The target is a carboxypeptidase regulatory-like domain-containing protein from Oxalobacteraceae.

Target sequence: MQIPVAGAAPSEVTSGQATYISGGVGSDEAAEMKSMASRYALEVVSVVKTEPREEYTADFRILIRDKTGKTVVDAVSEGPFFLANLPDGSYQVEAIQNDLRKLQRVLIKKGTHQRLVFVWPR

Starting nanobody, numbered sequentially along the chain: QVQLQESGGGTVQPGGSLKLSCSAAPELARRLQFVGWFRQAPGQEREFVAGIGRLSGRTYYADSVKGRFTISRDNAMNAVYLQMNSVKAEDTAVYYCAAVRFFIGRYTEDSFDYWGQGTQVTVSS

The two are predicted to dock like this:
Amino acid sequence: MQIPVAGAAPSEVTSGQATYISGGVGSDEAAEMKSMASRYALEVVSVVKTEPREEYTADFRILIRDKTGKTVVDAVSEGPFFLANLPDGSYQVEAIQNDLRKLQRVLIKKGTHQRLVFVWPR
Amino acid sequence: QVQLQESGGGTVQPGGSLKLSCSAAPELARRLQFVGWFRQAPGQEREFVAGIGRLSGRTYYADSVKGRFTISRDNAMNAVYLQMNSVKAEDTAVYYCAAVRFFIGRYTEDSFDYWGQGTQVTVSS
Repeated sequence: MQIPVAGAAPSEVTSGQATYISGGVGSDEAAEMKSMASRYALEVVSVVKTEPREEYTADFRILIRDKTGKTVVDAVSEGPFFLANLPDGSYQVEAIQNDLRKLQRVLIKKGTHQRLVFVWPR
Repeated sequence: QVQLQESGGGTVQPGGSLKLSCSAAPELARRLQFVGWFRQAPGQEREFVAGIGRLSGRTYYADSVKGRFTISRDNAMNAVYLQMNSVKAEDTAVYYCAAVRFFIGRYTEDSFDYWGQGTQVTVSS
């Protein structure tokens, strides 16, 4: 089976005080994202519920808002993994895929790692 | 019921170019995350050719077409295009537009939910 090769490797983006990177389509890129995850305060993983198990899914919008409601990240994740560094504080992380929206809250603290999983129905 | 429509197929000489188009009704187009092209030559299984993420615009190519074919999108027109350049005899096939609601990084026929009827591309001198 011939496995398609994704375009250029993901690169880190800086937006204000946030930095982020996304990717993970295909086994090599997924391994890279997993190996980098501990370098970031926030790891967002997107999966779709299938039988018998969940599958990684890509191409979703992510909005991160601070405690005041200000949007500090508005990005499209190019793969199932979205990794971000943010200043310490409380954040709302909203993932949008198709017509579906899901929201989770997270506390970012220097030296810690938070992992959020968004699960979509198929 | 046909939910994707292809156009642009035809006969082309080796080394020539052809552009295929795929469109979806607006309601369907808003629900799709990944649109791509498959092709099937006589006696063979459908094989993935190229695909594009609707939101990210990230493109994916089979090794056999990389560097010769370009996939692109126009979200305002709910359309996806396959520009075929430097075509070869082995590119002769029926080309199918295919799409899926949730892209999971799999490129097999059974990973796609929506299909067009197919458009013939014939490369001959």

Every structure and effect described here is computed rather than measured.

The first round tries F102S in the binder's CDR3, and if I had to sum up the prediction, it'd be "far worse." Phe102 rests against the target's Val48, Gln97 and Trp120, while serine reaches only Val48. The likely cost is leaving a largely nonpolar patch uncovered. The starting design remains the current lead.

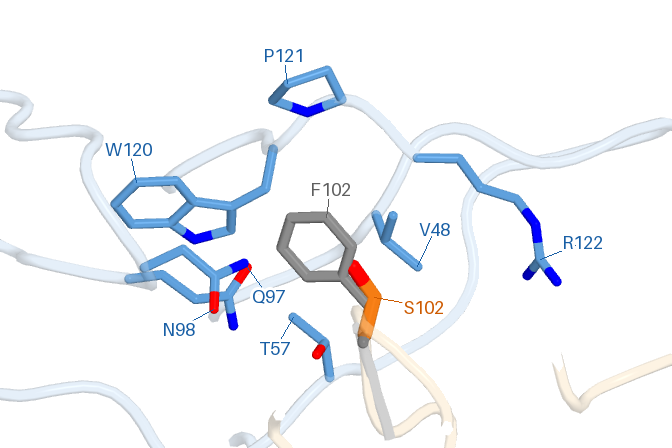
F102S, with the old side chain gray, the new one orange, and target residues including Val48, Gln97 and Trp120 blue. Throughout, dashed lines are the polar contacts of just the one model drawn; the description keeps to bonds found in a majority of the models.

Should the binder carry F102R instead, its affinity is predicted to fall. Arginine reaches the target's Val48, Gln97 and Pro121, hydrogen bonding to Gln97 and the Pro121 backbone, but misses Trp120. Next door, the binder's Phe103 loses its contact with target Val25 and its backbone bond to Ala58. The new polar bonds apparently do not repay these losses, and the edit is dropped.

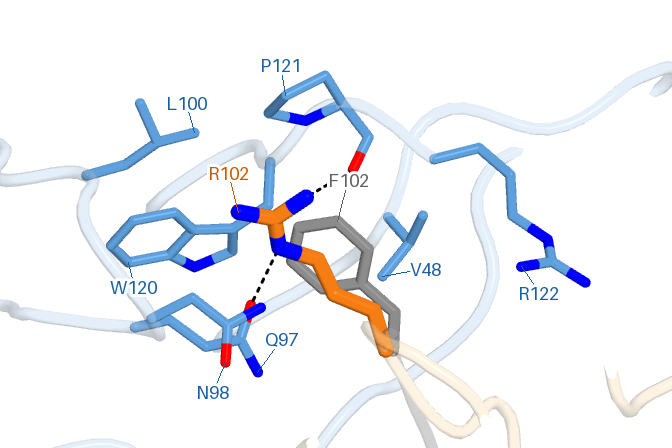
F102R beside target Val48, Gln97, Trp120 and Pro121.

The next round combines R54P and Y60F in CDR2 with F103L in CDR3; relative to the current lead, predicted binding deteriorates sharply. Proline, which has no backbone NH, loses the bond that Arg54 makes to target Asp59. Phe60 trades target Ala6 for Ile3, and Leu103 keeps its backbone bonds but lets go of target Val25. Any of these could matter, and none is kept.

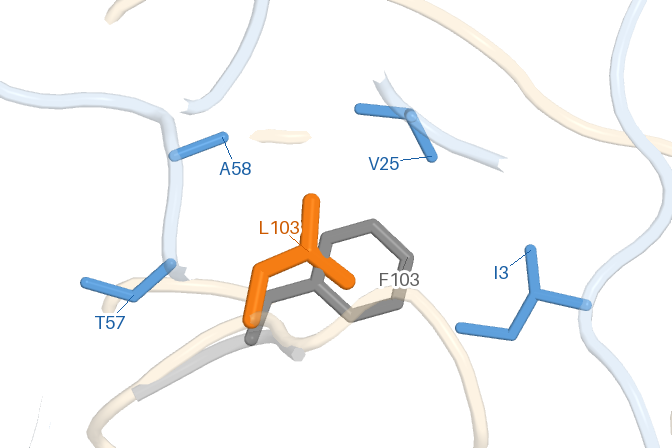
F103L with target Ile3, Val25, Thr57 and Ala58.

Relative to the current lead, F102N is expected to bind worse. Like serine, asparagine retains target Val48 and gives up Gln97 and Trp120. The binder's Phe103 also slips off target Val25, although its Gln33 gains a hydrogen bond to target Gln97. A short polar side chain seems unable to span this patch, so Phe102 stays.

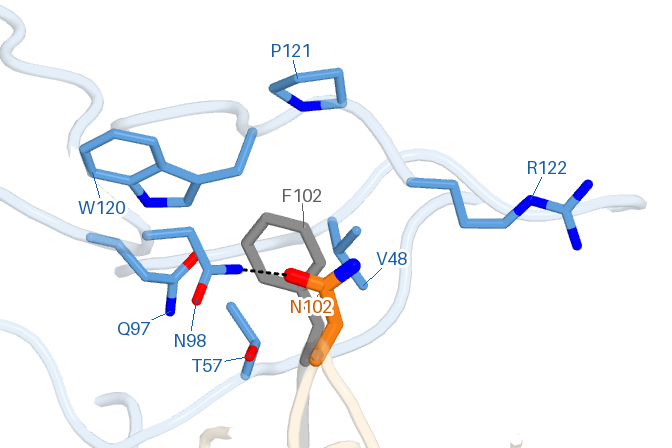
F102N near target Val48, Gln97 and Trp120.

If I had to sum up the prediction for G53S in a word, it'd be "better." Gly53, in CDR2, only grazes target Asp59, whereas serine sits against it. The backbone of binder residues 54 to 56 already hydrogen bonds to that aspartate, so a small side chain plausibly fills spare room around it. G53S joins the current lead.

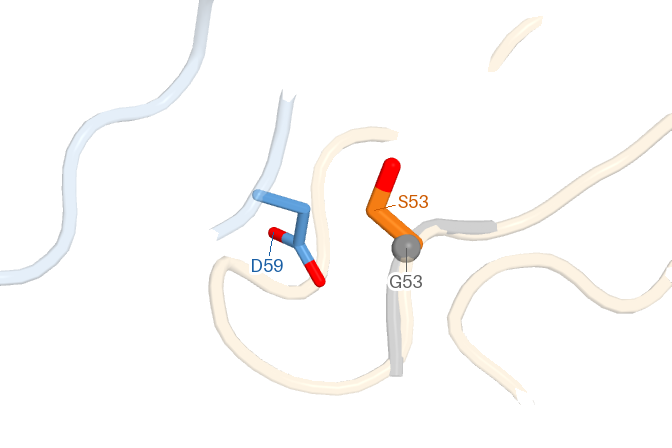
G53S next to target Asp59.

Should this new lead carry F102R, its modelled affinity will fall. Arginine again bonds to target Gln97 and the Pro121 backbone while losing Trp120. This time the binder's Phe48, Thr59 and Tyr60 also lose their respective contacts with Pro4, Gly7 and Ala6 in the target's N-terminal stretch. The missing Trp120 contact is common to both attempts and may be the main cost. The edit is set aside.

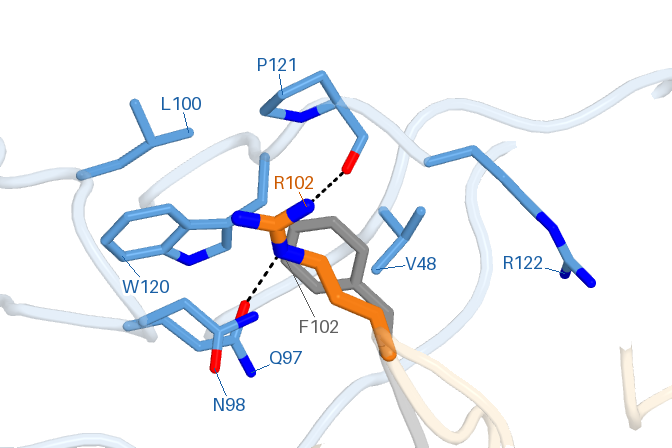
F102R among target Val48, Gln97, Trp120 and Pro121.

The following round joins R31K and L32F in CDR1 to F103I; against the current lead, computed binding deteriorates greatly. The CDR1 residues lose their faint touch on the target loop at Asn98 and Asp99. Ile103 keeps its backbone bonds and meets target Val25, Ala58 and Asp59, but binder Ser53 parts from Asp59, Gln33 from Gln97, and Thr59 from Gly7. Extra local contact may come at the expense of the wider fit, though no single edit can be blamed. All are discarded.

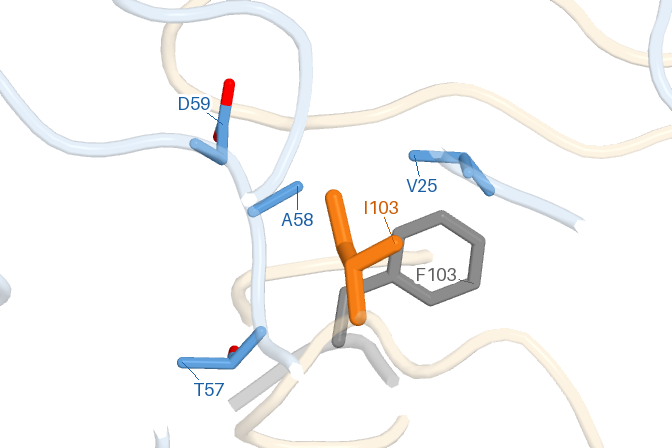
F103I with target Val25, Thr57, Ala58 and Asp59.

Relative to the current lead, a variant with Q33H, S53N and R106Y is predicted to bind far worse. It cannot be placed reliably on the target, so its contacts are unknown. In the lead, Gln33 touches target Gln97, Ser53 touches Asp59, and Arg106 forms a salt bridge with Glu55. Crowding the aspartate and removing the charge pair are both plausible causes. The lead is unchanged.

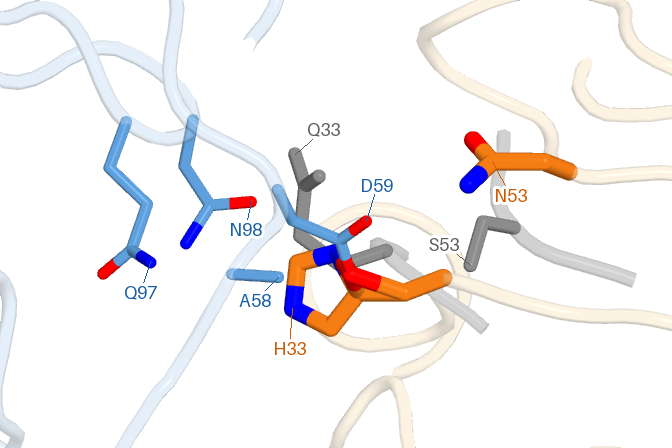
Q33H and S53N near target Ala58, Asp59, Gln97 and Asn98.

My one word for the predicted effect of Q33N would be "better." The shorter CDR1 amide leaves target Gln97 and hydrogen bonds to both the backbone and side chain of Asp59. Binder Phe102 adds contact with target Thr57, while Thr59 loses its backbone bond to target Gly7. Asparagine seems to have the length and geometry to join the polar network around Asp59. Q33N is carried forward with G53S.

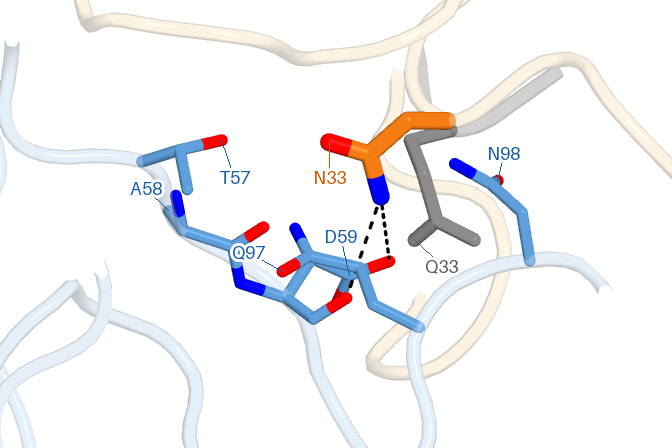
Q33N beside target Ala58, Asp59 and Gln97.

Should the binder carry Y107F, its affinity is expected to hold about steady. Tyr107 in CDR3 lies against target Ile3 and Pro4, and phenylalanine keeps only Ile3. Neither the hydroxyl nor this Pro4 contact appears to contribute much. With no clear gain, the current lead keeps tyrosine.

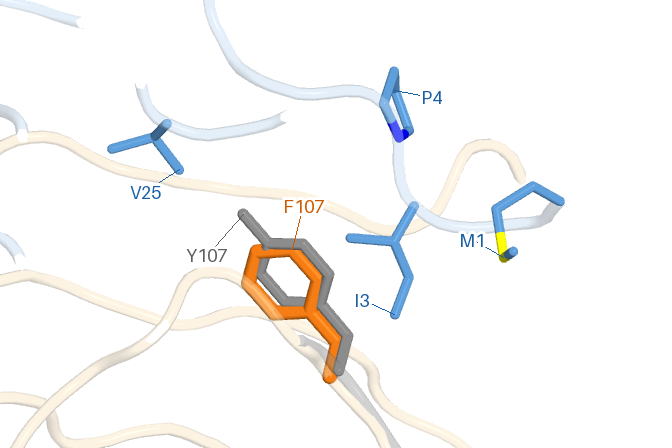
Y107F with target Met1, Ile3, Pro4 and Val25.

Next comes Y60Q; relative to the current lead, modelled binding deteriorates. The Tyr60 ring covers target Ala6 and Val25, whereas glutamine finds no lasting partner. These small nonpolar side chains probably suit a broad ring better than a flexible amide. Tyr60 is retained.

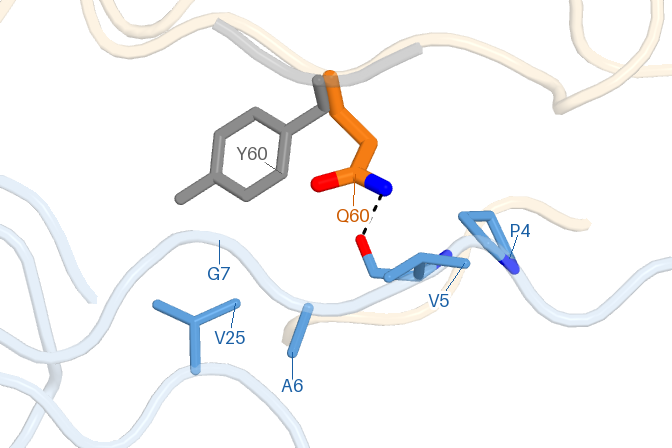
Y60Q near target Val5, Ala6, Gly7 and Val25.

Compared with the current lead, N33R is predicted to bind far worse. Arginine touches target Asp59 and Asn98, but it loses asparagine's hydrogen bonds and forms no salt bridge in return. Binder Phe102 also comes away from target Thr57. Even beside an aspartate, a well-placed small amide seems worth more than a bulky positive charge, and Asn33 stays.

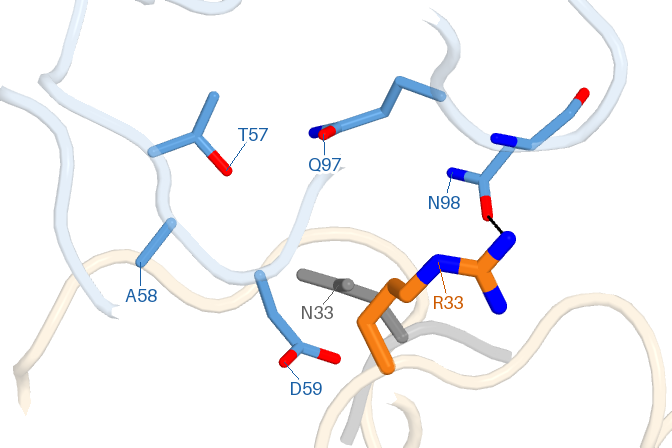
N33R beside target Thr57, Asp59 and Asn98.

If I had to sum up the computed result for S56T, it'd be "much worse." Ser56 in CDR2 hydrogen bonds to target Asp59 through both backbone and hydroxyl, and lies against Glu78. The threonine variant yields no dependable arrangement of the complex, so contacts cannot explain the result. Since the hydroxyl remains, my guess is that the added methyl crowds the site or distorts the loop. The edit is dropped.

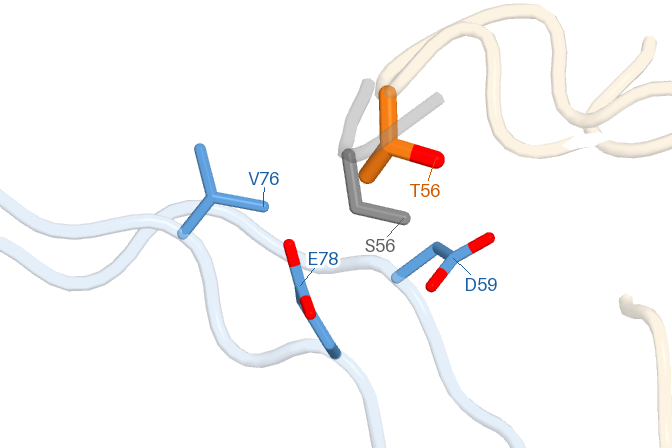
S56T with target Asp59, Val76 and Glu78.

Should the binder carry S53D, S56D and F102V together, its predicted affinity will fall steeply. Again the binder's placement is too uncertain to read. The new aspartates would bring negative charge close to target Asp59 and Glu78, and valine would offer less reach toward Trp120. Repulsion and lost packing are reasonable suspects, but this round cannot separate them. The current lead stands.

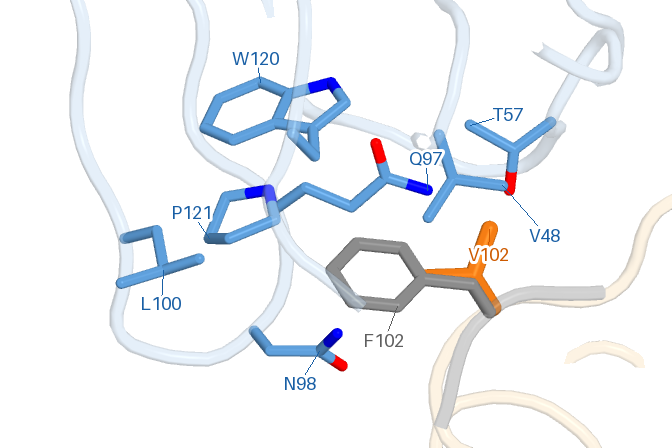
F102V laid onto the earlier design's pose, with target Val48, Thr57, Gln97 and Trp120.

Another round combines L32Y, S56A and F102R; relative to the current lead, predicted binding improves. Tyr32, like leucine, only brushes target Asn98. Ala56 gives up the hydroxyl bond to target Asp59 but keeps the backbone bond and the Glu78 contact. Binder Ser53 now hydrogen bonds to the Asp59 side chain, while Asn33 stops doing so. Arg102 bonds to target Gln97 and the backbones of Gln97 and Pro121, and here it also holds on to Val48 and Trp120.

Keeping Trp120 may be why arginine is acceptable in this setting, but no edit can take the credit alone. Elsewhere, binder Ile104 gains target Tyr56, while target Arg122 loses its salt bridge to binder Asp113 and ends up near the like charge of binder Arg101. All three edits enter the current lead.

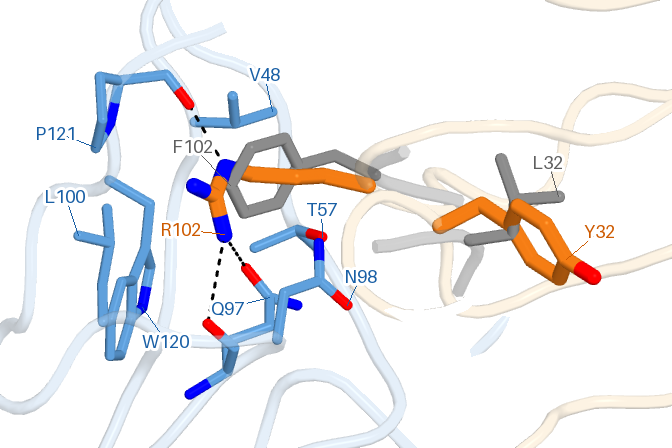
F102R and L32Y with target Val48, Gln97, Asn98, Trp120 and Pro121.

Relative to that lead, R58W is expected to bind worse. Arg58 in CDR2 forms a salt bridge with Glu29 on a target helix. Tryptophan instead settles against target Val25 and Glu78 and bonds to the Glu78 backbone. Meanwhile, binder Tyr60 loses target Ala6 and Val25, and Phe48 loses Pro4. The indole seems to displace a useful neighbor as well as remove a charge pair, so Arg58 stays.

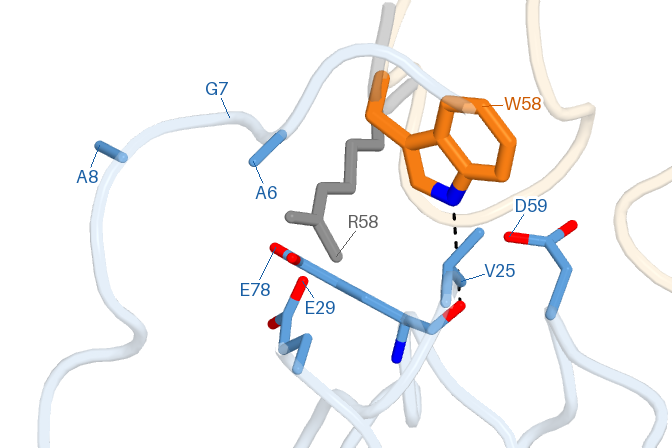
R58W among target Ala6, Val25, Glu29 and Glu78.

The best design overall carries L32Y, Q33N, G53S, S56A and F102R. It is predicted to bind far better than the starting nanobody, and its interface is modelled with confidence.

Final sequence: QVQLQESGGGTVQPGGSLKLSCSAAPELARRYNFVGWFRQAPGQEREFVAGISRLAGRTYYADSVKGRFTISRDNAMNAVYLQMNSVKAEDTAVYYCAAVRRFIGRYTEDSFDYWGQGTQVTVSS

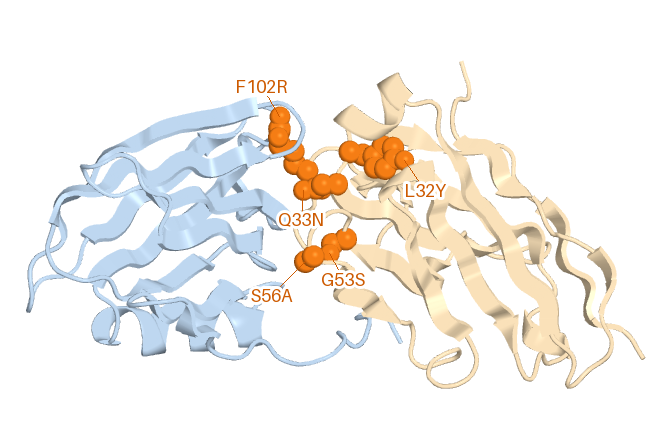
The whole final complex, with the target pale blue, the binder pale orange, and side chains that differ from the start as orange spheres.

The predictions favor a binder that surrounds target Asp59 with backbone hydrogen bonds and small, neutral side chains. Ser53 and Asn33 have the firmest support, since each helps as a single edit. Position 56 accommodates serine or, in the combination tested, alanine. Threonine at 56 and arginine at 33 are strongly disfavored. Aspartate at 53 or 56, asparagine at 53 and proline at 54 look risky, although each appears only alongside other edits.

At binder position 102, the predictions favor a side chain large enough to span target Val48, Gln97 and Trp120. Phenylalanine does this and short polar residues do not. Arginine does so only in the design that also has Tyr32, Asn33 and Ala56, so it should not be transferred alone. Binder Phe103, whose backbone bonds to target Thr57 and Ala58, is the safer choice at its position, though its replacements are never isolated.

Around these sites, the modelled interface prefers a positive charge at binder position 58 facing target Glu29, and a ring at 60 over target Ala6 and Val25. Tryptophan at 58 and glutamine at 60 are best avoided. Binder Arg106 is worth keeping opposite target Glu55, on weaker evidence, while position 107 accepts tyrosine or phenylalanine about equally.